# A nanobody against a Bacillus cereus group protein

Target, the group-specific protein of the Bacillus cereus group: MLYKNLNWTLQRSIRMCVRRTMVTLLNNADYRFLEEGVSIVTDSFVCQVVADMMEERSFQGWSQFDFEIDDVEMKELIQKIEHSMRKRNSTLKQRNYYRRLLIDLRLNEDIPTDYLYMKKRLREMQAVKKELKRKEMEKKPATFTEIQKLKKM

Starting nanobody (VHH): QVQLQESGGGLVQPGGSLRLSCSASGSSLSGNPVGWYRQALGKQRELVANIRGSGSTDYIDSVKGRFTISRDNAKNMVYLQMNSLKPEDTAVYFCNAFVYSFSSPRSLKVYWGQGTQVTVSS

Predicted starting complex, target first:
């Protein structure tokens, strides 16, 4: 039985599993493979989503039903979920954190309305900030701690 | 064409052991989740154990410590070792697999075996 012909409860369960799998894939990659205005839904991505969803515990509850999801249906489902994810509204906390990173890094850009791209930019800015902090620590004189010890007298 | 076949069922006394086998033809089970289910007379079919592509396993509470699911990818086989069998384990046992076909058209589909009877006489 094709996915579109399954009862609503089962369709929802599958959709939720696919969504969770997609979120996990994106988070594990720090959103690196995401580009603004470019769909993430390649054949390779579809295959990876299917492989990872088959590792989910909720997936086992579906094995008792006789169903099939072909590649077209799976790709369409993932594309719908991607569209929904990109249209998600950011929270006030997320926007405030984004603005703080812009200030810290002296960047001048708008907060993306594409939610997934906003998440990618956050990860990129966090990584740049971490690297800049590491470089500042390397430039500090090796004797700073030694000077503090001398002042201990 | 993917086909699953169970074997290893039979009649045993309480406390006995059986090893069920699930073989696949027409596709590899490697990387795909495989489950063992059982259906006692007049009851709904229930999951007993499953093994995922990663090797991770789950069992229902009533069989933990007695049953072991395992996989041999080289032989395209999945096994259910059943120890310390009890009369309440009497059922038809089915294996199933979710198989993602890389052949055109690609699809994710459930396949079931025909079942093998396990009877534990009280």

The site spans target V46 to M74. Its helices offer hydrophobic side chains such as V50, M54, F59 and W62, while a loop alternates acidic D66, E68 and D70 with nonpolar F67 and I69. The binder's CDR3 runs along this loop, and its CDR2 meets target E55 and R57.

Numbering is sequential along each chain and follows no antibody scheme. Every structure and every effect on binding here comes from computation, not experiment. Each round edits the incumbent, the best binder so far, and is judged against it.

## CDR3 and the edge of CDR2

Round 1. In CDR3, V99 has no steady target contact, while S107 hydrogen-bonds to target E68 and lies against E68 and D70. Do V99I and S107I together raise predicted binding?

Prediction: They do, and both are kept. I107 rests on target D70 and loses the hydrogen bond, while binder K109 gains a salt bridge to target E68. Isoleucine may favor an extended strand, but neither edit can be credited alone.

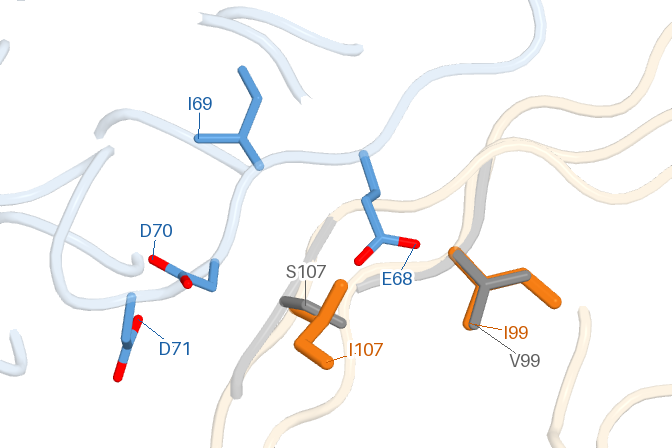
S107I and V99I with target E68, I69, D70 and D71; old side chains are gray, new ones orange and target residues blue. In every panel, a dashed line is a polar contact in that particular model; the text counts only contacts that most of the models share.

Round 2. Binder F98 nestles among target F59, W62, S63 and F67. Binder L108 touches target V50 and F59 and pairs backbones with I69. Would F98L with L108K be expected to mature affinity?

Prediction: No, the pair erodes affinity severely. The pose shifts, L98 meets target M54 and I69, and K108 keeps only the backbone bond. Losing aromatic packing and putting a charge in a hydrophobic patch are both plausible costs.

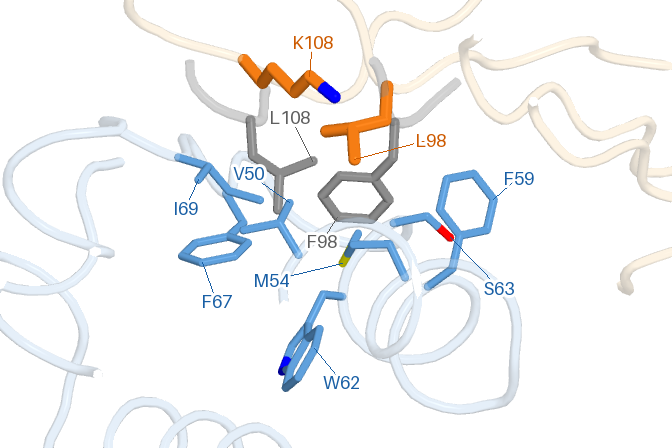
F98L and L108K with target V50, M54, F59, W62, F67 and I69.

Round 3. In CDR2, N50 leans on target Q60. Does the N50V variant show enhanced modelled affinity over the incumbent?

Prediction: No, it is comparable, so N50 stays. Valine leans on the same residue, suggesting that this contact does not need asparagine's amide.

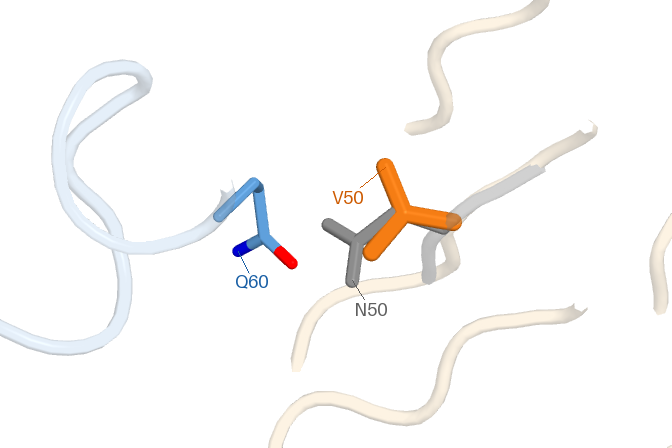
N50V beside target Q60.

## CDR3 against the target helices

Round 4. Binder R106 touches target C47 and holds D71 through packing, a salt bridge and a backbone bond. Binder L108 sits against target V50 and F59. Do R106Y and L108M raise predicted binding?

Prediction: They don't; they lower it sharply. Y106 stays on target D71 without the salt bridge, and M108 moves to target M54, I69 and M74. Either the lost charge or the rearranged packing could be responsible.

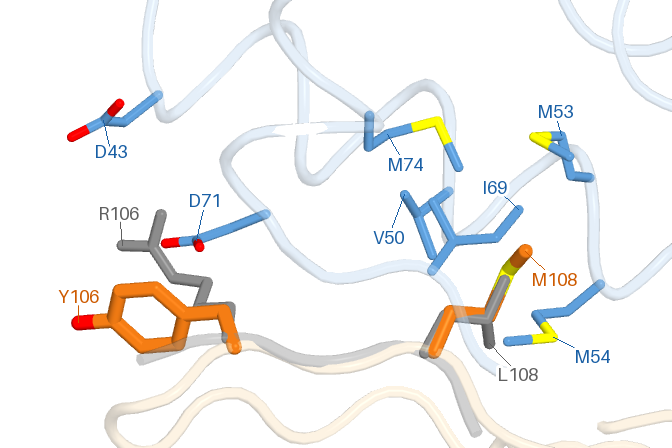
L108M and R106Y with target V50, M54, I69, D71 and M74.

Round 5. Binder F98 contacts target F59, W62, S63 and F67 with a ring that has no polar group. Would F98W count as affinity-maturing in the model?

Prediction: Yes, it matures affinity and joins the incumbent. W98 keeps those neighbors and adds a hydrogen bond to target S63. The indole probably suits this spot because it offers both a broad aromatic face and an NH donor.

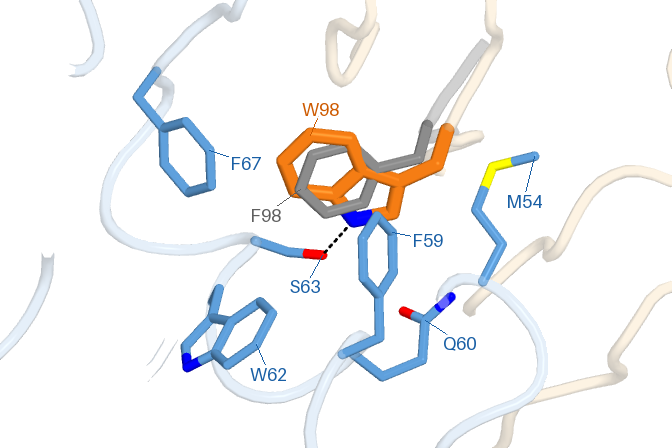
F98W among target F59, W62, S63 and F67.

Round 6. Binder S54 hydrogen-bonds to target E55. Binder Y100 covers target C47 and V50, and both it and binder R106 hydrogen-bond to target D71. Does the S54T, Y100G, R106M variant show enhanced predicted affinity?

Prediction: No, it is diminished. T54 keeps its bonds and M106 reaches target V50, but G100 makes no lasting contact. Removing the tyrosine ring is a likely cost, although the other edits may contribute.

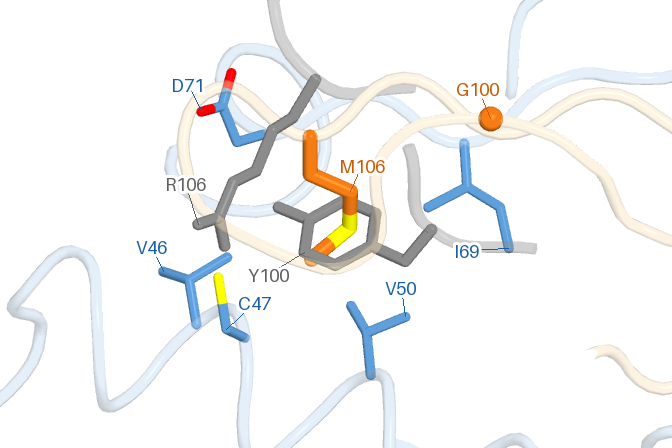
R106M and Y100G with target V46, C47, V50, I69 and D71.

Round 7. Binder G53 and R106 use their backbones to hydrogen-bond to target E55 and D71, respectively. Do G53V and R106Y raise computed binding?

Prediction: They don't; it falls steeply. V53 keeps its bond, and Y106 lies against target D43, C47 and D71, so the contacts offer no clear explanation. Valine may strain CDR2, or the acidic surroundings may prefer arginine at 106.

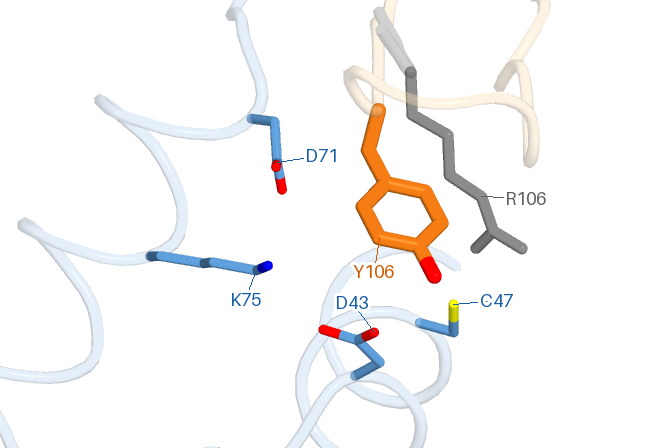
R106Y with target D43, C47, D71 and K75.

## Along the target's acidic loop

Round 8. Binder Y100 contacts target C47, V50 and D71; binder I107 lies on target E68 and D70; and binder L108 meets target V50 and F59. Would Y100Q, I107K and L108F together be expected to mature affinity?

Prediction: No, they erode it greatly. K107 gains a salt bridge to target E68, but Q100 only grazes D71, and F108 trades target F59 for M54 and I69. Disturbed hydrophobic packing may outweigh the new charge pair.

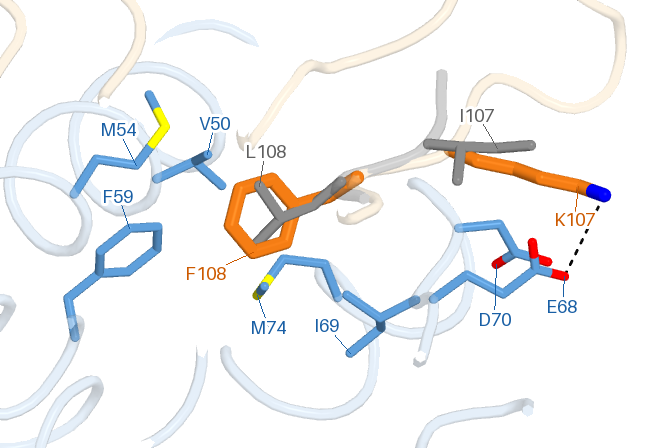
L108F and I107K with target V50, M54, F59, E68, I69 and D70.

Round 9. Binder R52 rests on target E55 and hydrogen-bonds to its backbone, while binder I107 spans target E68 and D70. Does the R52S, I107L variant show enhanced modelled affinity?

Prediction: No, it is diminished. L107 keeps the same partners. S52 hydrogen-bonds to target E55 but no longer rests on it, and binder D58 loses its packing against target R57. A looser CDR2 is one possible cause, though the edits are not separated.

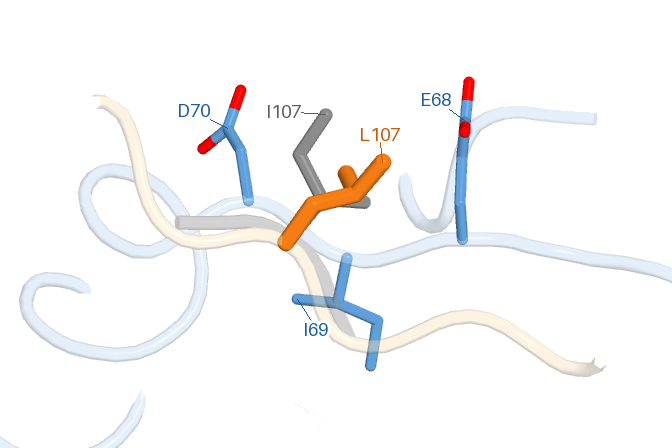
I107L with target E68, I69 and D70.

Round 10. Binder K109 lies against target E68. Does K109R raise predicted binding?

Prediction: It doesn't; binding is flat, and the incumbent is unchanged. R109 forms salt bridges with target D66 and E68. Such pairs may gain little overall because water competes for the charges.

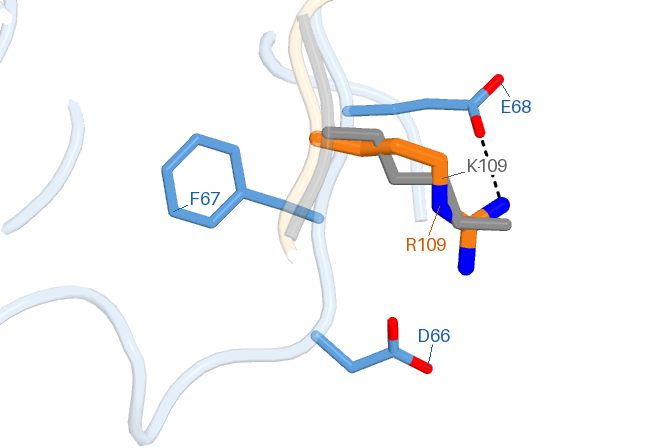
K109R with target D66, F67 and E68.

Round 11. Binder L108 tucks against target V50 and F59, its backbone bonded to I69. Would L108Y count as affinity-maturing in the model?

Prediction: No, it erodes affinity severely. Y108 touches target V50 and I69 but leaves F59, and binder N96 and W98 lose their hydrogen bonds to target S63. A rigid, polar-tipped ring probably fits this hydrophobic space poorly.

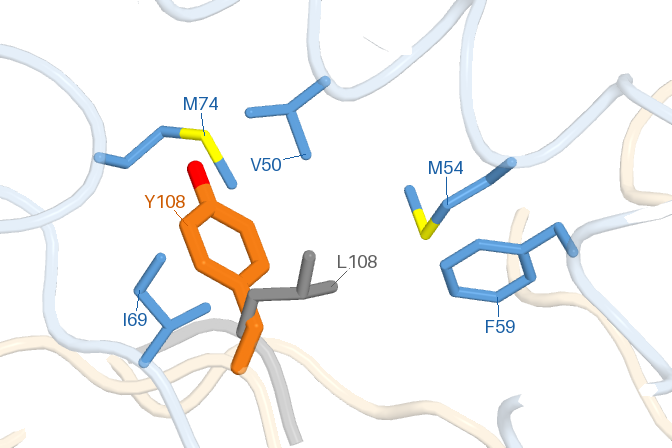
L108Y with target V50, M54, F59, I69 and M74.

Round 12. Binder F102 has no stable partner, K109 touches target E68, and V110 only brushes target S63, D66 and F67. Does the F102M, K109R, V110P variant show enhanced predicted affinity?

Prediction: Yes, it is enhanced, and all three edits carry forward. M102 still lacks a partner, R109 lies on target E68, and P110 settles against D66. Since K109R alone is neutral, proline stiffening the strand is an appealing explanation, but its effect is not isolated.

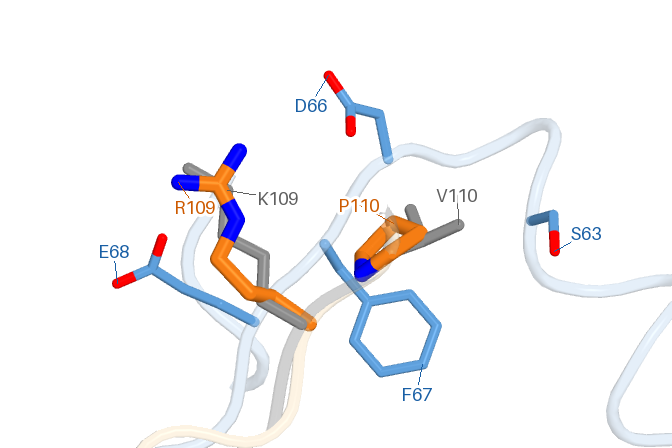
V110P and K109R with target S63, D66, F67 and E68.

## The hydrophobic patch and its rim

Round 13. Binder L108 now contacts target V50, M54 and F59. Does L108F on its own raise computed binding?

Prediction: It doesn't; it lowers it. F108 spreads across target V50, M53, M54, W62, I69 and M74 but loses F59, and binder Y37 loses its bond to the target Q60 backbone. The extra bulk seems to unsettle the surrounding fit.

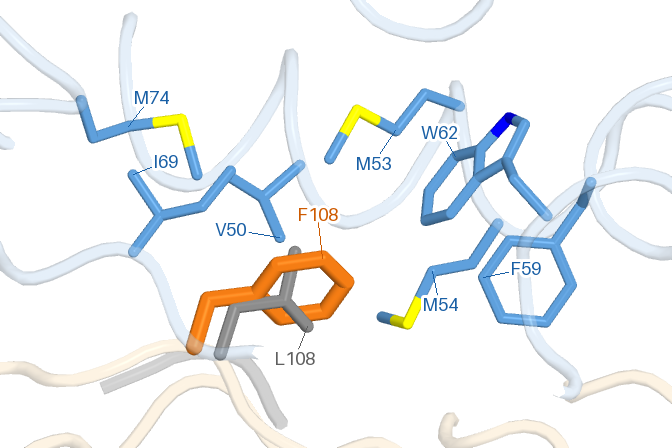
L108F among target V50, M53, M54, F59, W62, I69 and M74.

Round 14. Binder R109 rests on target E68. Would R109W be expected to mature affinity?

Prediction: No, it erodes affinity sharply. W109 touches target F67 and E68, while binder P110 slips off target D66. With lysine and arginine performing alike, this acidic stretch probably prefers a flexible, positive side chain.

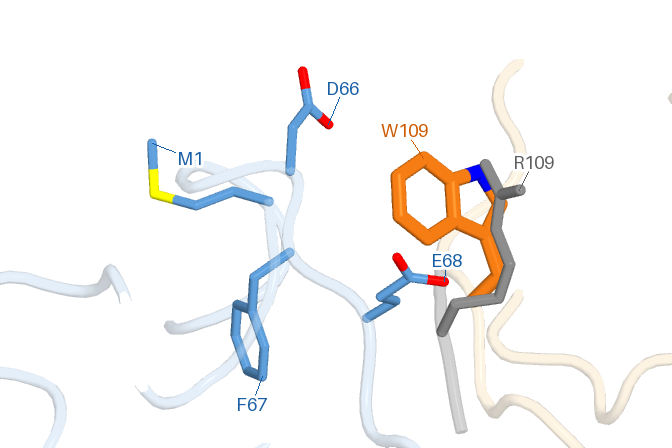
R109W with target M1, D66, F67 and E68.

Round 15. Binder W98 sits among target F59, W62 and F67 and hydrogen-bonds to S63, while binder P105 just skims target D71. Does the W98F, P105R variant show enhanced modelled affinity?

Prediction: No, it is diminished. R105 gains a salt bridge to target D70, and F98 keeps the packing without the hydrogen bond. This agrees with the advantage of tryptophan in round 5, though losing proline may also matter.

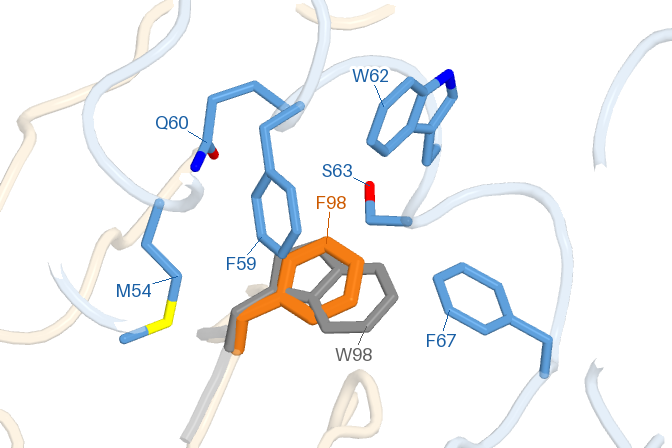
W98F among target F59, W62, S63 and F67.

Round 16. Binder P110 sits against target D66. Does P110Y raise predicted binding?

Prediction: It doesn't; it lowers it greatly. Y110 touches target S63, F65 and D66 and hydrogen-bonds to the F65 backbone, but binder Y37 and W112 lose their packing against S63. The large ring may crowd these framework residues away.

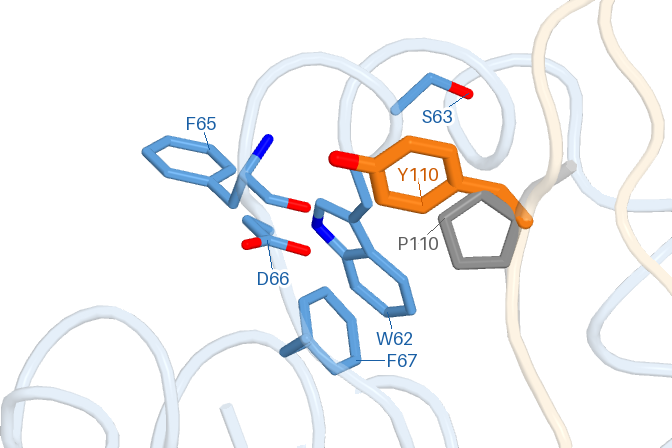
P110Y with target W62, S63, F65, D66 and F67.

Round 17. Binder S101, in CDR3, makes no persistent target contact. Would S101T count as affinity-maturing in the model?

Prediction: No, affinity stays flat and S101 remains. Threonine finds no steady partner either, which probably explains the indifference.

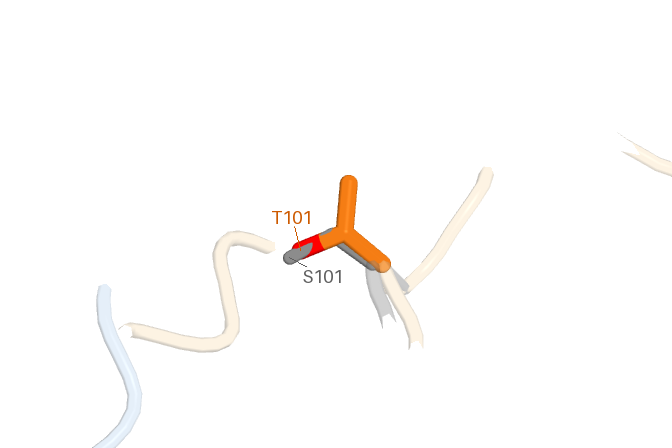
S101T, with no target residue near enough to be drawn.

## The whole interface

The best design is the incumbent from round 12. It carries F98W, V99I, F102M, S107I, K109R and V110P, is predicted to bind far better than the start, and has a confidently modelled interface.

Final nanobody: QVQLQESGGGLVQPGGSLRLSCSASGSSLSGNPVGWYRQALGKQRELVANIRGSGSTDYIDSVKGRFTISRDNAKNMVYLQMNSLKPEDTAVYFCNAWIYSMSSPRILRPYWGQGTQVTVSS

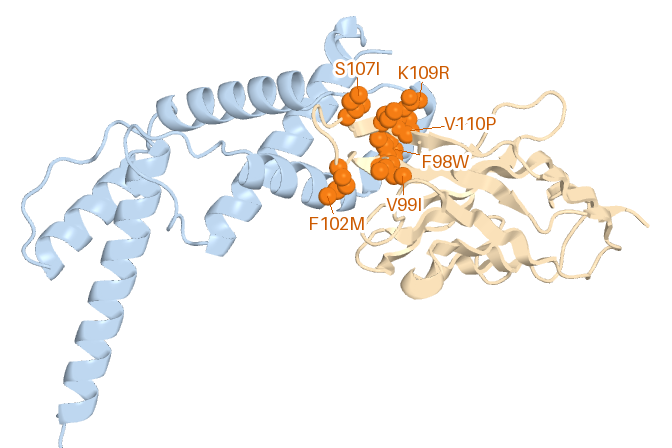
The final complex, with the target pale blue, the binder pale orange and side chains that differ from the start as orange spheres.

The predictions favor a binder whose CDR3 pairs backbones with target I69 and D71 and fits closely against the hydrophobic helices. At binder position 98 they favor tryptophan, which meets the target's aromatic cluster and bonds to S63. At 108 they favor leucine: every replacement loses target F59, and tyrosine and phenylalanine each do worse as lone edits. Position 109 suits lysine or arginine beside target E68.

Combined edits give weaker support for binder Y100 over target C47 and V50, binder R106 near target D71, and binder I107 and P110 along the acidic loop. They also suggest leaving CDR2 intact where it holds target E55. The predictions disfavor large aromatic rings at binder positions 108 to 110, and added contacts or salt bridges are no guarantee of stronger predicted binding.